The binder covers a surface of the rubredoxin-like domain-containing protein from Weeksellaceae that centres on a short strand of tyrosine and isoleucines, bordered by acidic residues and loops carrying further hydrophobic side chains. Every structure and outcome here is a computational prediction, and none comes from an assay.

Target sequence: MKDYICRICGFNNYPDKYWENDLPSYIICPCCGCEAGNEDYTIGSAKEHRAIWFEKKELWFNLSLKPNNWDFSEQLRNIPEKYK

Starting design, a 66-residue minibinder: SRRQIAELARSLFAEAEATLRRLFPGDSEAEIKRGAEAIVRPIMRSVNRLVRPEQRRANGLPPDPQ

Here is the predicted structure of the unmutated complex.
Amino acid sequence: MKDYICRICGFNNYPDKYWENDLPSYIICPCCGCEAGNEDYTIGSAKEHRAIWFEKKELWFNLSLKPNNWDFSEQLRNIPEKYK
Amino acid sequence: SRRQIAELARSLFAEAEATLRRLFPGDSEAEIKRGAEAIVRPIMRSVNRLVRPEQRRANGLPPDPQ
Repeated sequence: MKDYICRICGFNNYPDKYWENDLPSYIICPCCGCEAGNEDYTIGSAKEHRAIWFEKKELWFNLSLKPNNWDFSEQLRNIPEKYK
Repeated sequence: SRRQIAELARSLFAEAEATLRRLFPGDSEAEIKRGAEAIVRPIMRSVNRLVRPEQRRANGLPPDPQ
């Protein structure tokens, strides 16, 4: 479960893992635009990227992957506690 | 595709780790992993720069600011 979750915004990327065996995939989160292994490499860098993402006019990097009935607060609950 | 990006990263890690184990047989697993990351990260950032602007234009989004 955690392997599929963006550490920044909580987007579930199933079936593609962002991290596997502590190795980043470098794929881009369609919501916040995080590259796994870059912005999410440390807790501090993850929080910094999240602050930048919160201020964007459009919260989705790739709107074609935005779920129907998407809820901002519900997605944020998926963020691992370590990265909140 | 995002799957192809992830598959490329895994392939590059496998090759980098194998190479570093041969070059530095005394290094720990942690050191080998850090060295492999240092090799793979700039490659994947370059690949993602090529994909990211095109994907943004295809979705009608403005260019990604620097």

The binder's first helix lies along target residues L23 to I27. Its second runs past the target's Y41, Y26, I28 and E35 to reach F61 and N62.

## Mutant 1: R3H, E37I, R41L, M44V

Predicted binding with R3H, E37I, R41L and M44V worsens sharply. In the starting binder, R3 only grazes the target, but E37 hydrogen-bonds to target Y41, while R41 and M44 rest against target Y26. The mutant cannot be placed reliably. Lost polarity and reach on helix 2 are plausible causes, though no single mutation can be blamed.

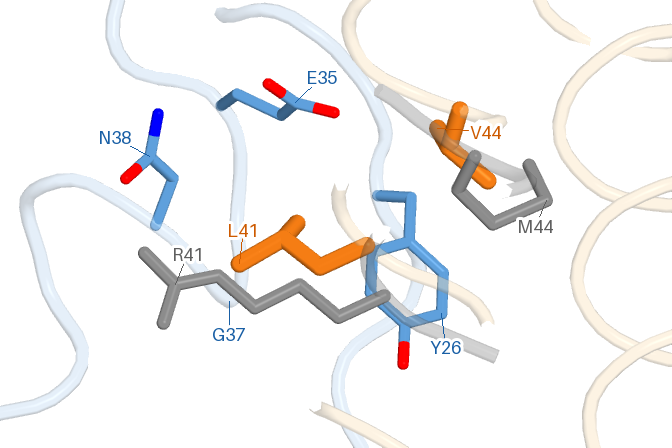
R41L and M44V near target Y26 and N38, with old side chains gray, new ones orange and target residues blue. Dashes in these pictures mark polar contacts in a single prediction; the text counts only contacts that most of the models share.

## Mutant 2: R2M, A6L

For the R2M and A6L variant, computed affinity declines. Binder R2 hydrogen-bonds to target N13 and leans on I27, while binder A6 sits close to target S25 and I27. Methionine cannot replace that hydrogen bond, and leucine may crowd the strand, but no dependable binding mode emerges to check either idea.

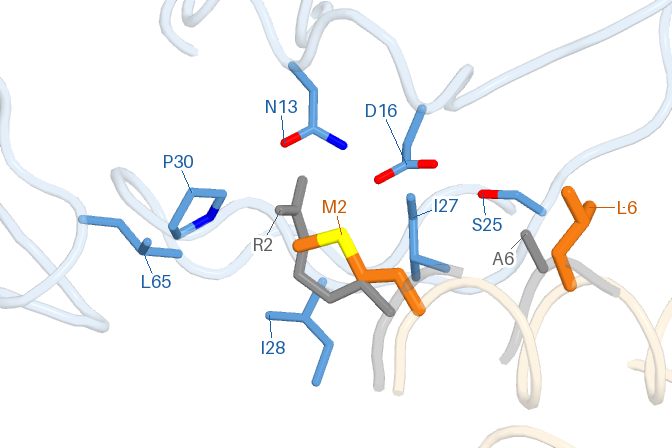
R2M and A6L near target N13, S25 and I27.

## Mutant 3: R41T

R41T is predicted to leave the binder less able to bind. The arginine extends from helix 2 to lie against target Y26. The mutant's placement is uncertain, but threonine is probably too short for this contact, and its branching suits helices poorly.

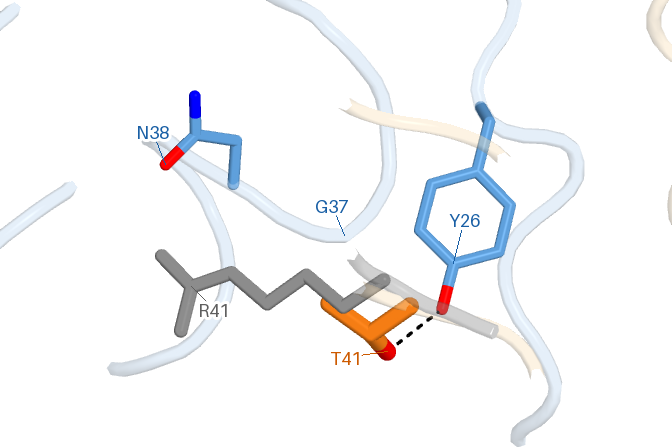
R41T beside target Y26, G37 and N38.

## Mutant 4: I5T, R22E

The modelled outcome of I5T and R22E is improved engagement. On helix 1, threonine touches target I27 as isoleucine does, and position 22 has no lasting contact either way. Binder R52 loses some packing against target G33. These contacts do not explain the gain, but both mutations enter the current lead.

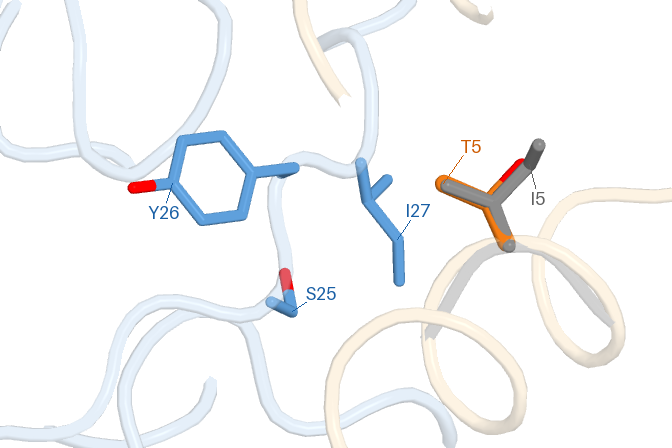
I5T beside target S25, Y26 and I27.

## Mutant 5: A9L, F13V, E37D, N59L

Should the binder carry A9L, F13V, E37D and N59L, its affinity is expected to fall steeply. In the current lead, A9 meets target S25, F13 covers target L23, P24 and Y26, E37 touches target Y41, and N59 hydrogen-bonds to the backbone of target F61. No trustworthy complex results. Removing the broad phenyl ring is one suspect among several.

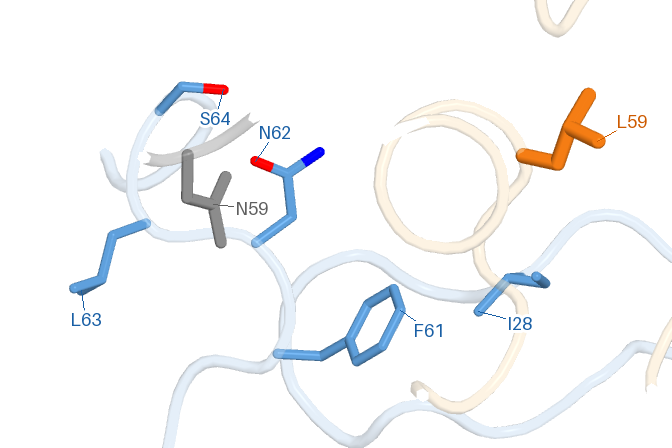
N59L, laid onto the earlier design's pose, near target F61, N62 and L63.

## Mutant 6: A9L, R41P, M44W, R52W

If A9L, R41P, M44W and R52W are made, the binder is predicted to bind far worse. They alter contacts with target S25 and Y26 and remove binder R52's salt bridge to target E35. Proline may also distort helix 2. With the mutant's position unresolved, these effects cannot be separated.

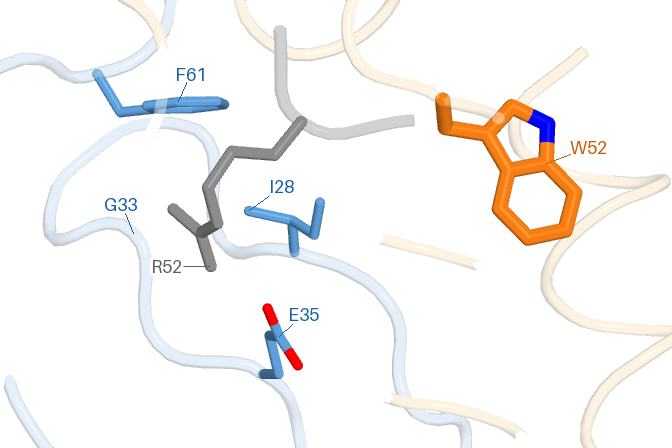
R52W, overlaid on the earlier pose, near target I28, E35 and F61.

## Mutant 7: R45M, R56G

Modelled binding with R45M and R56G worsens. Methionine settles more closely against target N38, but glycine gives up most of R56's contact with target F61. The binder shifts, its R52 and Q55 also leave F61, and R52's salt bridge to target E35 breaks. A flexible glycine may loosen this end of helix 2.

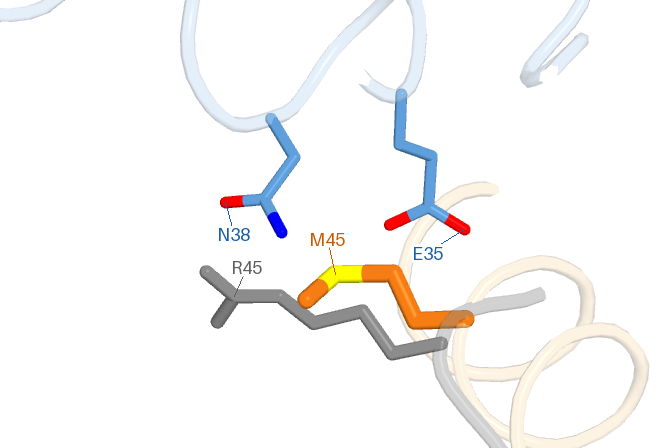
R45M beside target E35 and N38.

## Mutant 8: E22R, P25G, R34S, P62S

For the variant with E22R, P25G, R34S and P62S, predicted affinity improves. None of these helix and loop positions holds a target contact before or after, although the backbone of binder Q55 gains a hydrogen bond to target N62. The benefit may come indirectly through the binder's shape. All four carry forward, undoing the earlier R22E.

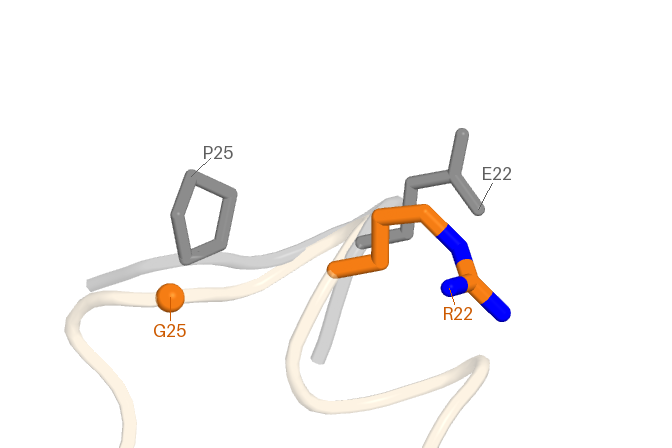
E22R and P25G, with no target residue close enough to draw.

## Mutant 9: P53A

P53A is expected to leave the binder better able to bind. Neither residue engages the target, but alanine suits helix 2 better than proline and may let it settle differently. Binder Q55 now uses its side chain to touch and hydrogen-bond to target N62, while binder R56 leaves target F61. P53A joins the current lead.

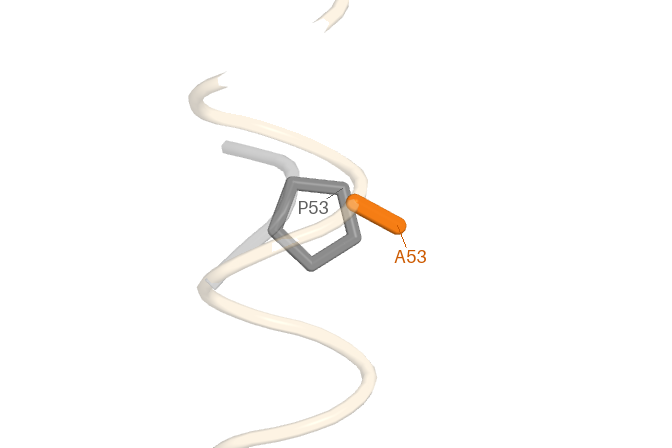
P53A, with no target residue within drawing range.

## Mutant 10: M44F, P65Y

The computed outcome of M44F and P65Y is essentially unchanged engagement. Phenylalanine lies against target Y26 as methionine does, suggesting that either hydrophobic side chain serves. Position 65 in the binder's tail stays clear of the target. Neither mutation is kept.

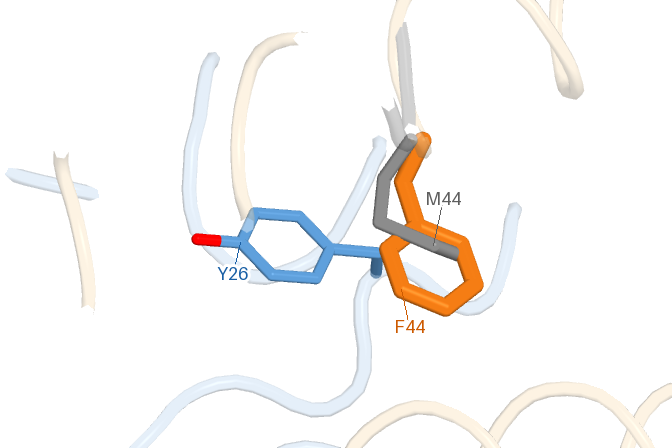
M44F beside target Y26.

## Mutant 11: E17M, R45E

Should the binder carry E17M and R45E, its predicted affinity rises. M17 on helix 1 brushes target L23, and binder K33 gains a salt bridge to target D22. Meanwhile, R45E gives up salt bridges to target E35 and E39, so those appear dispensable. Neither mutation can take sole credit, and both carry forward.

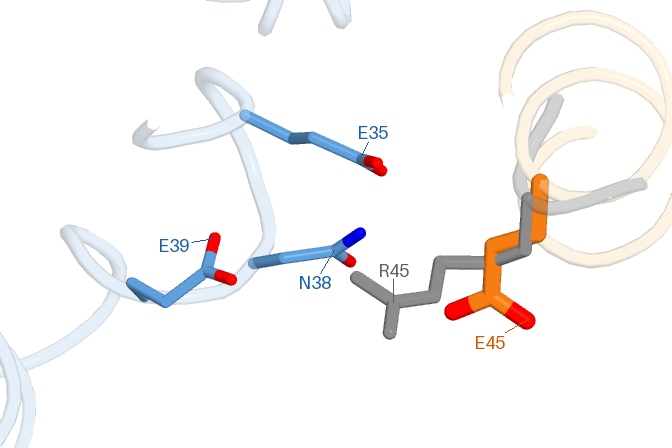
R45E near target E35, N38 and E39.

## Mutant 12: R2Q

If R2Q is made, the binder is predicted to bind about equally well. Glutamine keeps the contact with target I27, loses target P30, and trades a hydrogen bond to target N13 for one to the backbone of I28. The exchange seems roughly even, and the current lead keeps R2.

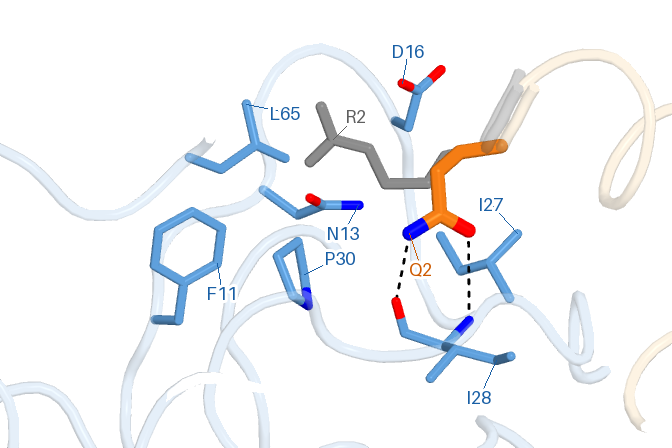
R2Q near target N13, I27, I28 and P30.

## Mutant 13: N48R, Q55N

Computed binding with N48R and Q55N worsens greatly. Binder N48 hydrogen-bonds to the target's Y26 backbone and E35, while binder Q55 reaches target F61 and N62. The mutant finds no convincing placement. Arginine may be too large for the first site, or asparagine too short for the second.

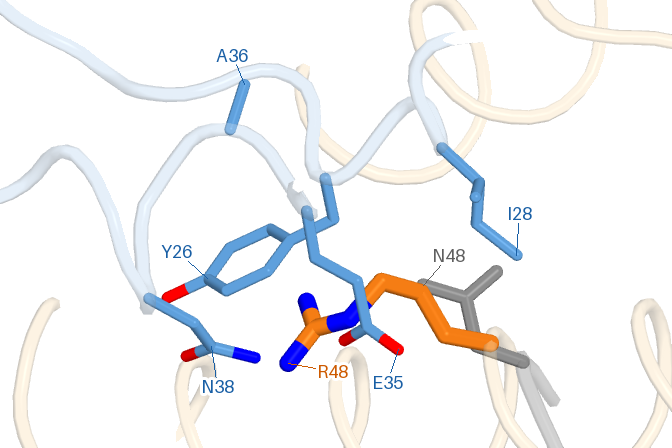
N48R, overlaid on the earlier pose, near target Y26, I28 and E35.

## Mutant 14: R41V

For the R41V variant, modelled affinity declines sharply. In the current lead, R41 lies against target Y26 and hydrogen-bonds to target N38 and the G37 backbone. The mutant's orientation is unclear, but valine, like threonine earlier, probably lacks the reach, and it has no polar tip.

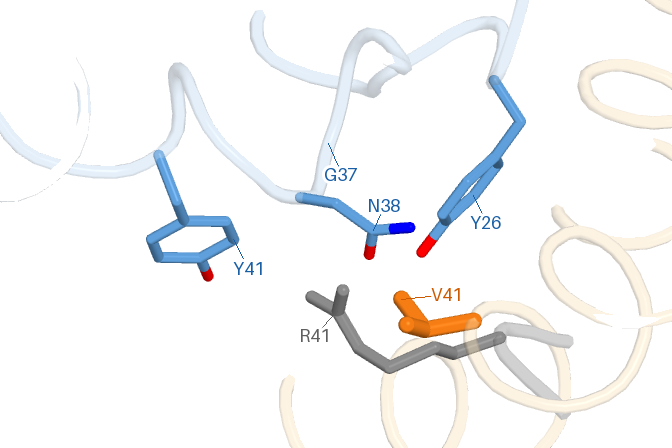
R41V, overlaid on the earlier pose, near target Y26, G37 and N38.

## Mutant 15: A9L, F13H

A9L with F13H is predicted to leave the binder much less able to bind. Position 9 moves from target S25 to Y26, and histidine hydrogen-bonds to Y26 but loses target L23. The binder shifts, pulling its R2 off target N13, I27 and P30. Leucine's bulk may displace helix 1, though A9L is never tested alone.

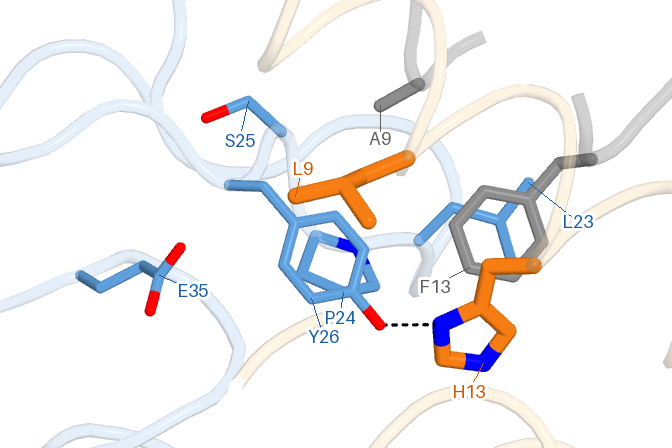
F13H and A9L near target L23, P24, S25 and Y26.

## Mutant 16: R2Q, E45R

The predicted outcome of R2Q and E45R is no real change in engagement. Q2 hydrogen-bonds to target N13 and the I28 backbone. R45 regains target N38 and E39, while binder R41 loses its bond to target G37. Since R2Q alone is neutral, the charge at position 45 seems to matter little. The current lead stays.

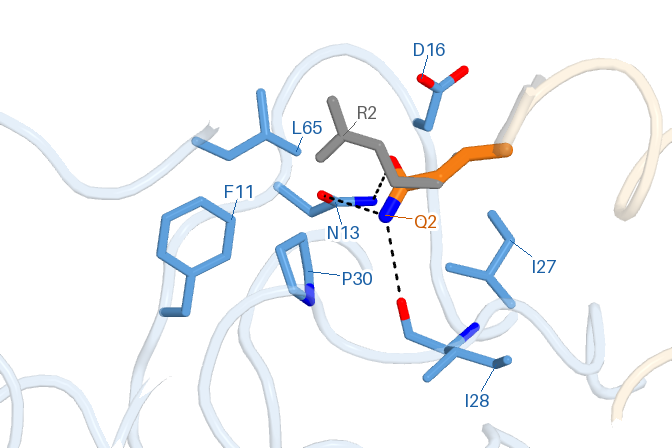
R2Q beside target N13, I27 and I28.

## Mutant 17: R52Y

Should the binder carry R52Y, its affinity is expected to fall a long way. Arginine touches target I28 and F61, hydrogen-bonds to the G33 backbone and pairs with E35. Tyrosine keeps only F61, and binder E45 ends up near the like-charged target E35. A ring apparently cannot replace this charged network.

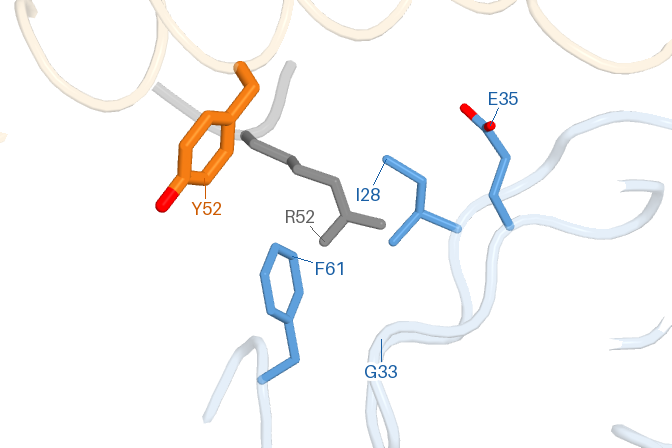
R52Y near target I28, G33, E35 and F61.

## Mutant 18: E45H, V51W

If E45H and V51W are made, the binder is predicted to bind worse. Histidine, like glutamate, only skims target E35 and N38. Tryptophan makes less contact with target I28 than valine does, and binder R41 loses its hydrogen bonds to target G37 and N38. The large ring may fit poorly. Neither mutation is kept.

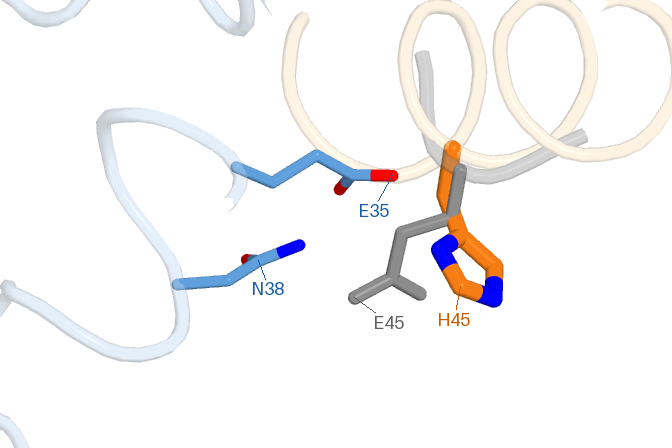
E45H beside target E35 and N38.

## What this target wants

The best design is mutant 11, predicted to bind far better than the start. It carries I5T, E17M, P25G, R34S, R45E, P53A and P62S.

Final sequence: SRRQTAELARSLFAEAMATLRRLFGGDSEAEIKSGAEAIVRPIMESVNRLVRAEQRRANGLSPDPQ

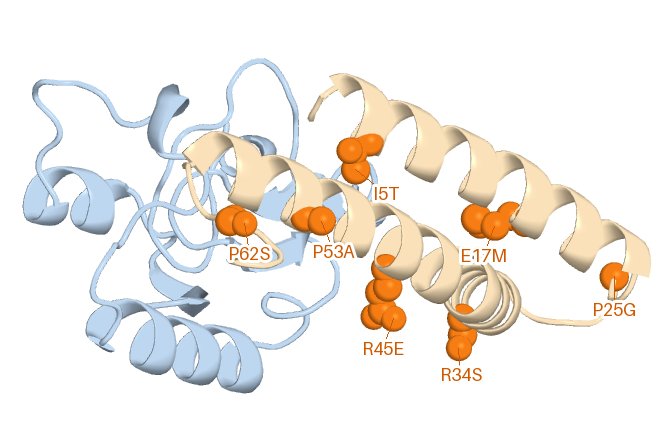
The final complex, with the target pale blue, the binder pale orange and side chains that differ from the start as orange spheres.

The predictions favor keeping the central contacts and refining around them. The clearest preferences are for long, charged arginines at binder positions 41, beside target Y26 and N38, and 52, beside target E35 and F61. Combined mutations suggest, less firmly, keeping a small A9, a hydrophobic aromatic F13, a compact V51 and the hydrogen-bonding amides N48 and Q55.

There is more freedom elsewhere in the binder: position 2 accepts arginine or glutamine, 44 methionine or phenylalanine, and 45 either charge. The predictions disfavor short branched residues at 41, aromatics at 52, proline within helix 2 and, probably, extra bulk where helix 1 meets the target's strand.